A binder to this site on FliJ, a flagellar protein from Planctomycetia, had to meet a helical surface on which aliphatic side chains lay among arginines, lysines and glutamates. The chemical problem was to cover the greasy parts while accommodating the charges beside them.

The target sequence was: MSELKKKIDRIRRIHSLETSQLNVLIGELARIDAMLASHQQRLDEFEALKRQGLEIDQACSIESLTQTNLWIDSIDRSIKIVREVLSKCESERAEARSRVMDQRARVRGLEILMDQRRLEFDADAMTQQMLLADENALKKYARN

The starting design was a 64-residue minibinder: MDEKIRRRTKMKLKKLKKLLKDLIEDGDDDGSDLFEKVDKAEKSGSENAVDVINAVLAALYAEL

In silico complex, binder last:
Amino acid sequence: MSELKKKIDRIRRIHSLETSQLNVLIGELARIDAMLASHQQRLDEFEALKRQGLEIDQACSIESLTQTNLWIDSIDRSIKIVREVLSKCESERAEARSRVMDQRARVRGLEILMDQRRLEFDADAMTQQMLLADENALKKYARN
Amino acid sequence: MDEKIRRRTKMKLKKLKKLLKDLIEDGDDDGSDLFEKVDKAEKSGSENAVDVINAVLAALYAEL
Repeated sequence: MSELKKKIDRIRRIHSLETSQLNVLIGELARIDAMLASHQQRLDEFEALKRQGLEIDQACSIESLTQTNLWIDSIDRSIKIVREVLSKCESERAEARSRVMDQRARVRGLEILMDQRRLEFDADAMTQQMLLADENALKKYARN
Repeated sequence: MDEKIRRRTKMKLKKLKKLLKDLIEDGDDDGSDLFEKVDKAEKSGSENAVDVINAVLAALYAEL
């Protein structure tokens, strides 16, 4: 068919490909968000356990106090580890979000281009119809 | 982590190959040359597959 129709069909197929990729990237971002929520919940649990340990009365012996302090120290190490994991996940989320935004812009650019080519195609079709109408009118006039 | 990149690259090659096959079936003149480039990269492994994918996409975008 016309060159513009070939371009429109090509843009449509590329747009479908890029939209599929966008959905993959959105899914990746969603998985990272789920991991963040899970790690945040784990952090909240450790912090609650630590608060409970600090609020327990100062028990009965030096040995009991020493064991409580060792247990709190262990919780603090776990909190530090989870915070490091959260920090890494936040960095990964930022990168994943950036890839989604870049891909969304690419998809939108193809939509804008497709609309532009369709307008050009419609304008060419109107011009051809007007030229045919003028040619037919001239033929009718010349016969007589 | 190289395995995830290789798997994603293989998937991109497959999708691009299908797109080019569909363009050839539509009568698009340029599809055959690009299809052969993608097919060759797929068969020869993924060593330079990212470069091939980018070059083929650039060629497709240039004709829009």

Every structure and binding outcome here came from computation, and nothing was measured.

At the start, the binder's first helix lay along the target, with Leu19 against FliJ Arg13, Ile14 and Leu17. Binder aspartates paired with target Arg10 and Arg13, while binder Tyr61 and Leu64 reached the hydrophobic surface around target Ile14. Each candidate was made from the template, meaning the best design up to that point.

The first candidate carried K12R, at a first-helix lysine that only grazed target Gln21. It was a better predicted binder and became the template. Arg12 rested against Gln21 and formed a salt bridge with target Glu18, although binder Lys15 left target Leu17. The longer reach of arginine probably brought the carboxylate within range.

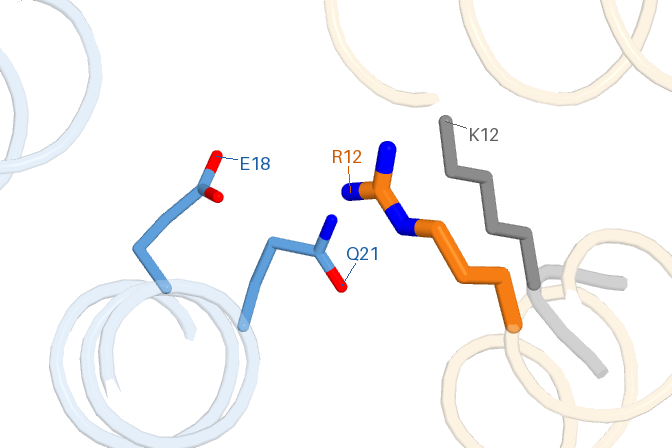
K12R is shown with target Glu18 and Gln21, with the old side chain gray, the new one orange and target residues blue. Throughout, dashed lines are the polar contacts of just the one model drawn; the text counts only contacts that most of the models share.

L19P replaced the first-helix leucine lying against target Arg13, Ile14 and Leu17. By the model, this candidate was far less likely to bind. No reliable complex emerged. Proline lacks the amide hydrogen needed for helical hydrogen bonding, so it may have distorted the helix that carried much of the interface.

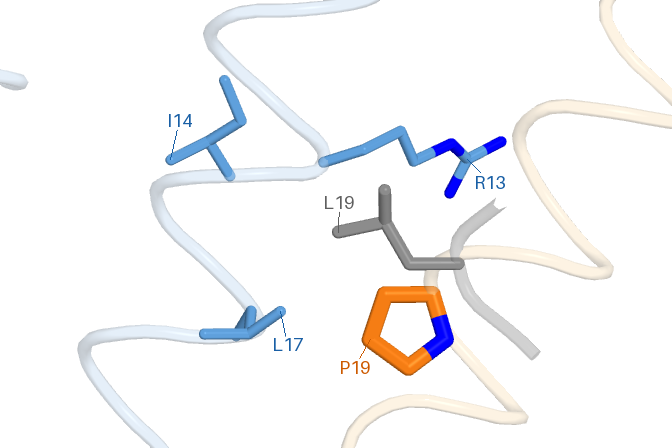
L19P is shown beside target Arg13, Ile14 and Leu17.

At the binder's C-terminus, Leu64 nestled among target Arg10, Ile11, Ile14 and Leu113, and its backbone hydrogen-bonded to target Arg117. The mutation L64Y gave a much poorer predicted binder. It could not be placed with confidence, perhaps because a broad, rigid ring did not fit where leucine had sat.

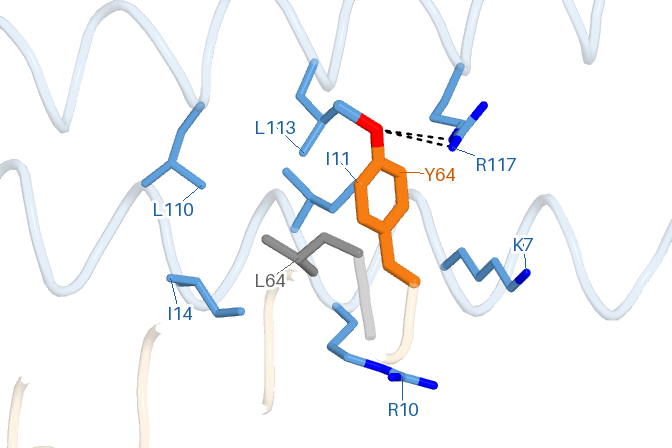
L64Y appears among target Lys7, Arg10, Ile11, Ile14, Leu110, Leu113 and Arg117.

D28A and Y61R came together. In the binder's loop, Asp28 had touched target Lys6 and paired with Arg10; in its third helix, Tyr61 had covered target Ile14 and Leu110 and hydrogen-bonded to Glu18. The pair was far inferior by the score. The binder shifted, Ala28 made no lasting contact, and Arg61 paired with Glu18 while lying against the like-charged target Arg106. Binder Arg12 lost its own bridge to Glu18. Lost pairing, lost hydrophobic cover and repulsion could all have contributed, and neither mutation could be blamed alone.

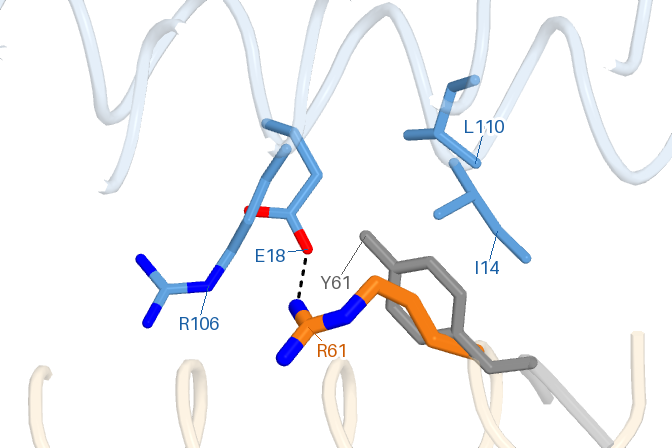
Y61R is drawn with target Ile14, Glu18, Arg106 and Leu110.

L64Q put an amide in place of the terminal leucine that contacted target Arg10, Ile11, Ile14 and Leu113. It was predicted to be very harmful, and no dependable binding arrangement was found. Since glutamine is close to leucine in size, the position seemed to need hydrophobic character as well as a suitable shape.

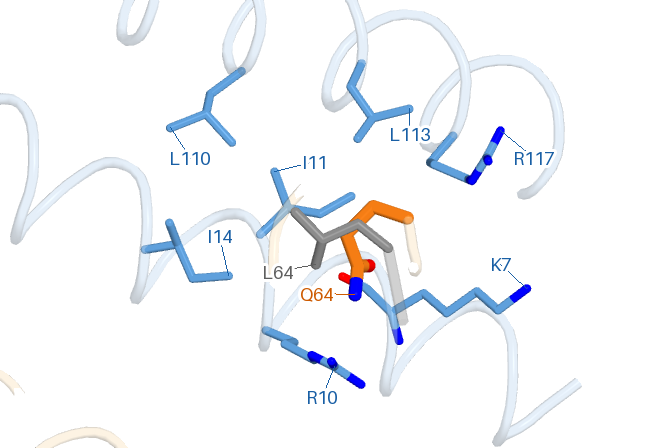
L64Q is shown among target Lys7, Arg10, Ile11, Ile14, Leu110, Leu113 and Arg117.

K4R changed a lysine early in the first helix, close to the positive charge of target Arg31. The candidate was superior by the score and became the template, now carrying K4R and K12R. Arg4 remained near Arg31, while binder Arg8 gained packing against target Val24. That packing may have helped, but the contacts at position 4 did not explain the gain.

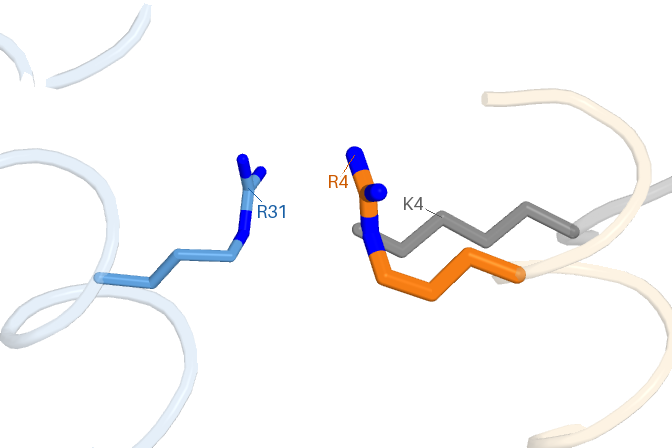
K4R is shown next to target Arg31.

The next candidate combined R4H, at the arginine near target Arg31, with L57K, at a third-helix leucine that brushed target Leu17 and Glu18. It was a poorer predicted binder. His4 held no steady contact, and Lys57 bridged to Glu18. Meanwhile binder Arg12 lost Glu18 and Gln21, and binder Arg8 lost target Val24. Lys57 may simply have displaced an existing partner, though its effect could not be separated from that of His4.

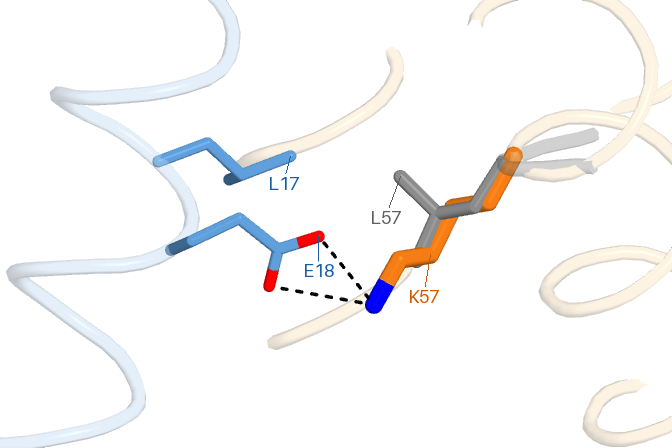
L57K appears with target Leu17 and Glu18.

L19N placed a polar side chain where the binder's leucine met target Arg13, Ile14 and Leu17. The model judged it less likely to bind. Asn19 kept only Leu17, and binder Leu60 gained contact with Ile14. An amide against this greasy surface probably gave up water without finding hydrogen bonds in return.

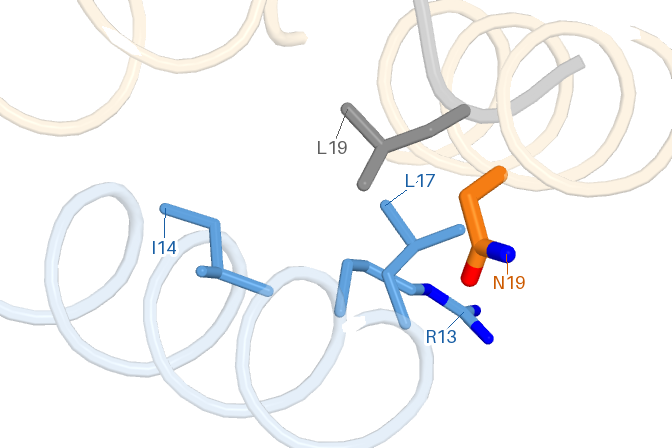
L19N is drawn beside target Arg13, Ile14 and Leu17.

D22E lengthened a first-helix acid that lay against target Arg13 and formed a salt bridge with it. The score was essentially unchanged, and the template stayed. Glu22 kept both interactions, although binder Leu23 lost touch with Arg13. The flexible arginine could presumably accommodate either length of acid.

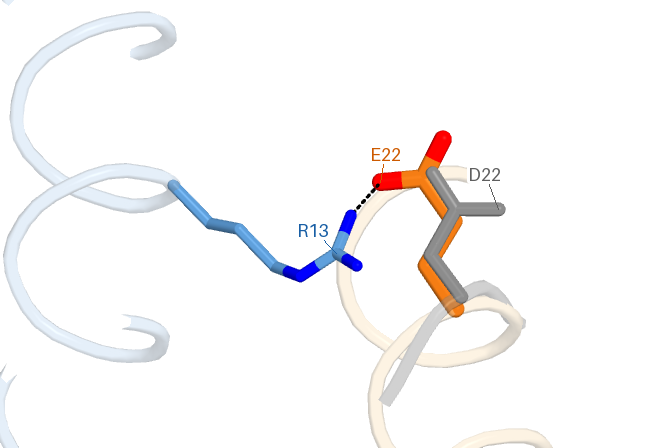
D22E is shown with target Arg13.

Y61Q removed the binder ring that covered target Ile14 and Leu110 and hydrogen-bonded to Glu18. The mutation was predicted to be harmless, but was not carried forward. Gln61 retained only Ile14, and nearby contacts rearranged, with the backbones of binder Leu60 and Glu63 bonding to target Arg10 and Lys7, respectively. Those bonds may have offset the losses.

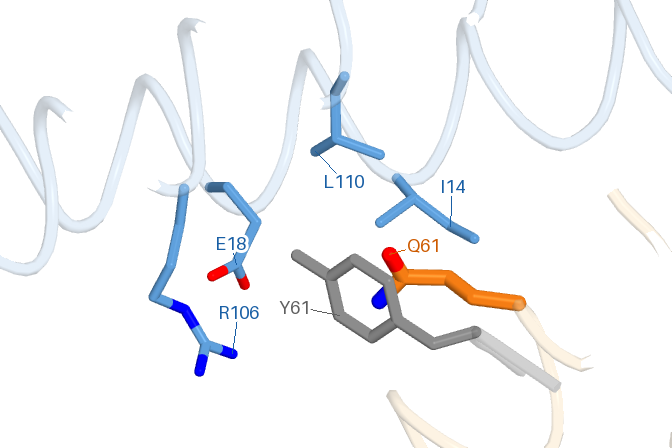
Y61Q appears with target Ile14, Glu18, Arg106 and Leu110.

L19A trimmed the leucine facing target Arg13, Ile14 and Leu17 to a methyl group. This candidate was about as likely to bind, by the model, and the template was retained. Ala19 had no stable contact, but binder Leu16 and Leu60 picked up target Leu17 and Arg10, respectively. Set beside proline and asparagine, alanine suggested that a nonpolar, helix-friendly residue mattered more here than bulk.

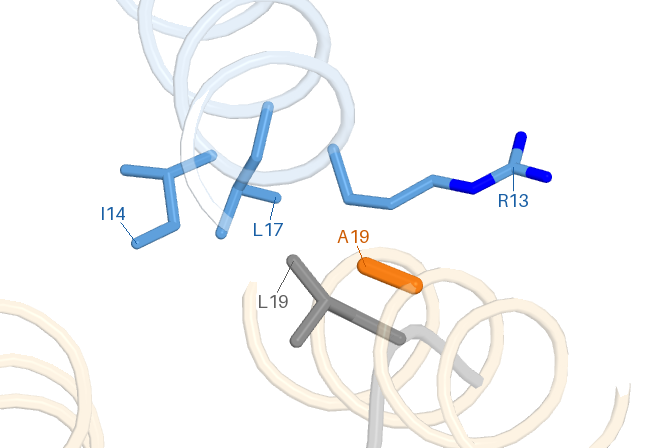
L19A is shown facing target Arg13, Ile14 and Leu17.

D26A removed a first-helix carboxylate that paired with target Arg13. By the score it was level with the template, which stood. Ala26 hardly reached Arg13. The bridge was probably dispensable because binder Asp22 still paired with the same arginine.

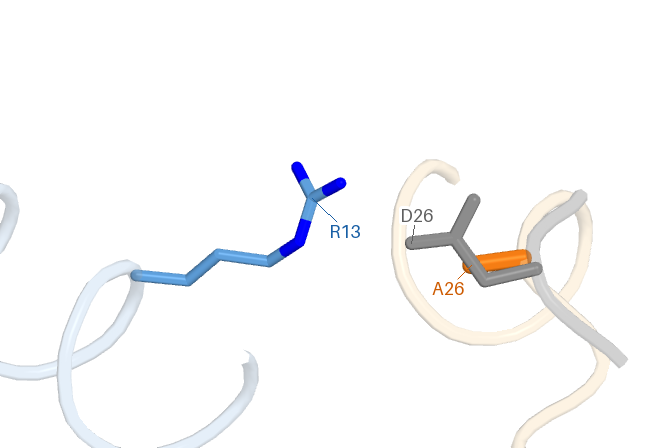
D26A is drawn with target Arg13.

L16Y enlarged a first-helix residue that had only skimmed target Leu17. The result was inferior by the score. Tyr16 pressed on Leu17 and hydrogen-bonded to target Glu18, but binder Leu19 lost target Ile14, binder Leu23 and Asp26 lost target Arg13, and binder Arg12 came near target Arg106. The ring appeared to make its contacts at the expense of the rest of the helix.

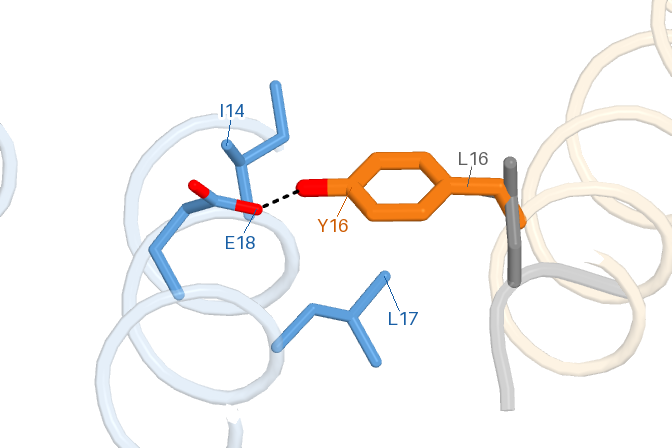
L16Y appears beside target Ile14, Leu17 and Glu18.

Y61L exchanged the tyrosine contacting target Ile14, Leu110 and Glu18 for an aliphatic residue. It gave a comparable predicted binder and was not adopted. Leu61 covered Ile14 and Leu110 without the hydrogen bond. Binder Lys15 and Leu16 gained target Leu17, while binder Leu64 lost target Ile14 and Leu113. As with glutamine, this implied that neither the ring nor its hydroxyl was essential.

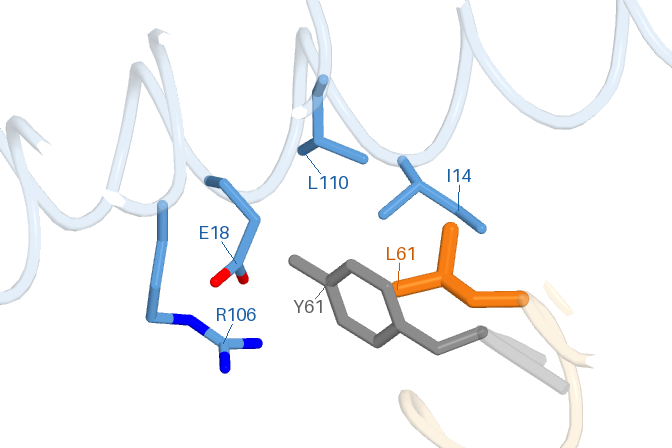
Y61L is shown with target Ile14, Glu18, Arg106 and Leu110.

L19V and L64W altered both the leucine on target Arg13, Ile14 and Leu17 and the one among target Arg10, Ile11, Ile14 and Leu113. Together they were predicted to be severely harmful, and the binder's placement became uncertain. An oversized ring at position 64 would agree with the tyrosine result, but valine favors helices less than leucine does and may have contributed.

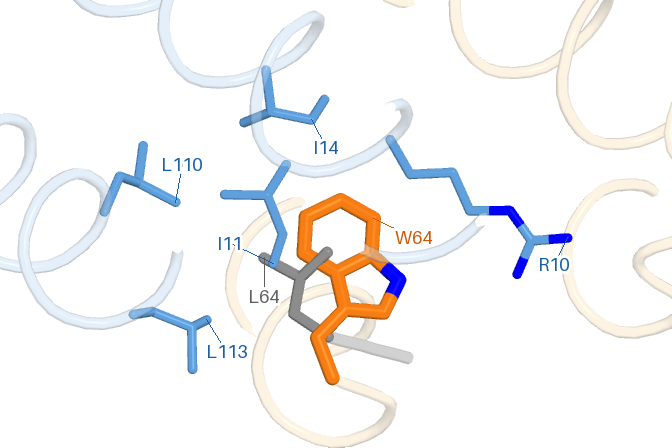
L64W is drawn among target Arg10, Ile11, Ile14, Leu110 and Leu113.

R8K replaced a first-helix arginine that lay against target Val24 and paired with Glu28. Predicted binding was about the same, so the template kept arginine. Lys8 preserved the Val24 contact and the salt bridge, suggesting that either long, positive side chain could serve.

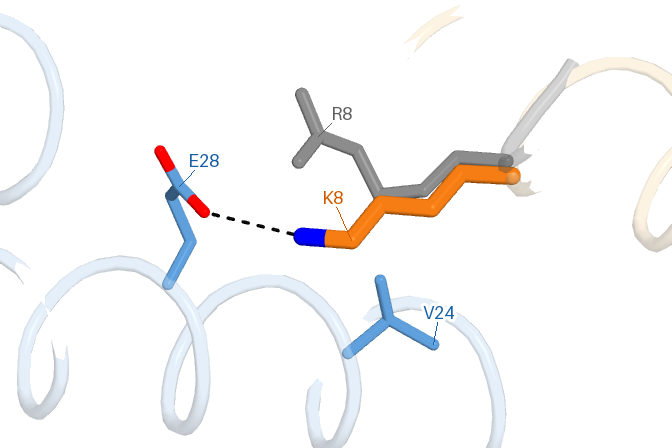
R8K appears with target Val24 and Glu28.

L60W introduced an indole in the third helix, where leucine had made only glancing contact with target Arg10 and Ile14. The model found this candidate much less likely to bind and gave no trustworthy complex. Light contact need not mean spare room, and tryptophan may have crowded the interface.

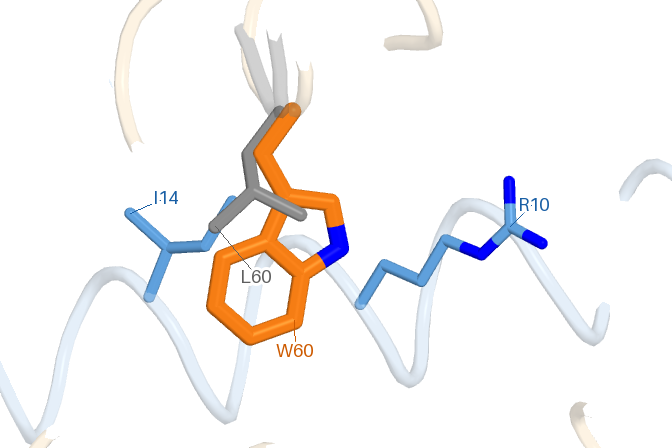
L60W is shown beside target Arg10 and Ile14.

K15T shortened the first-helix lysine that hydrogen-bonded to target Ser20. A poorer predicted binder resulted. Thr15 lay against target Leu17 instead, as did binder Leu16, while binder Leu23 lost target Arg13. The missing hydrogen bond or threonine's weaker helix preference could have accounted for the decline.

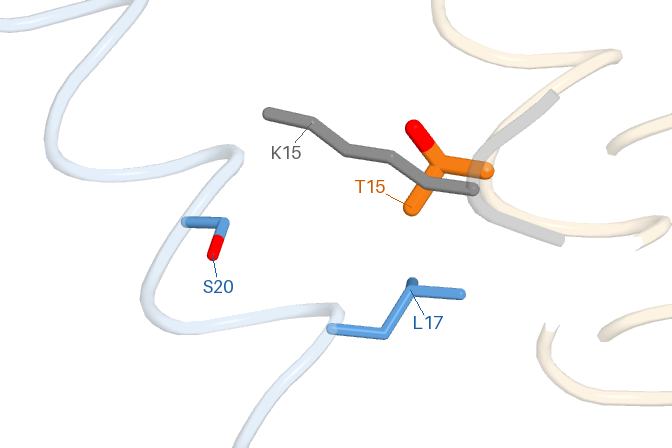
K15T is drawn with target Leu17 and Ser20.

E63M and L64I changed neighboring binder residues: Glu63 had leaned on target Arg10, and Leu64 had sat among target Arg10, Ile11, Ile14 and Leu113. The pair was predicted to be helpful and entered the template. Met63 lay against Arg10 and added a backbone hydrogen bond to it. Ile64 lost Ile14 but kept the other contacts, including the backbone bond to target Arg117. Binder Asp28 gained target Lys6, while binder Asp30 approached the like-charged target Glu3. The terminus may have settled more snugly around Arg10, but neither mutation was tested alone.

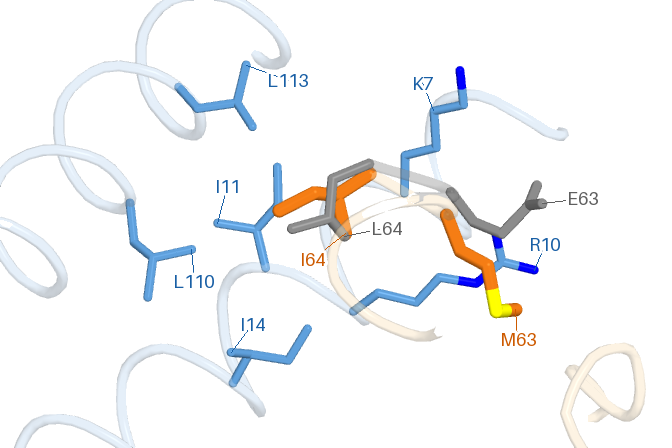
L64I and E63M appear with target Lys7, Arg10, Ile11, Ile14, Leu110 and Leu113.

That candidate was the best overall, carrying K4R, K12R, E63M and L64I. It was a far better predicted binder than the starting design, with a confidently modelled interface.

Its sequence was: MDERIRRRTKMRLKKLKKLLKDLIEDGDDDGSDLFEKVDKAEKSGSENAVDVINAVLAALYAMI

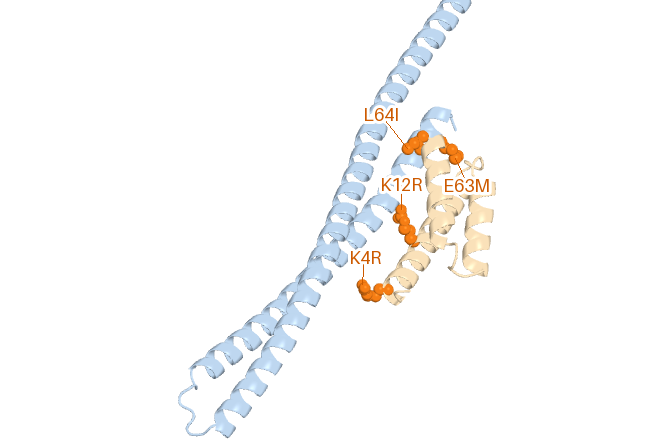
The final complex is shown with the target pale blue, the binder pale orange and side chains that differ from the start as orange spheres.

The predictions favored a first helix whose charges complemented the target's along its length. At one end, binder Arg4 and Arg8 paired with target Glu28 in the final complex, Arg12 reached target Glu18, and Lys15 bonded to target Ser20. Arginine was preferred to lysine at positions 4 and 12, while either served at 8. Farther along, binder acids at 22 and 26 met target Arg13, and loop acids at 28 and 30 met target Arg10. Position 22 accepted glutamate, and the acid at 26 could be spared.

For the hydrophobic surface, the predictions favored a medium aliphatic side chain at binder position 64: leucine, or isoleucine alongside Met63. Position 19 suited leucine or alanine, and 61 tolerated tyrosine, leucine or glutamine. They disfavored proline or asparagine at 19, threonine at 15, glutamine at 64, and large rings at 16, 60 or 64. Candidates that offered target Glu18 a new positive partner at the cost of binder Arg12 also fared worse in the model, although each carried a second mutation.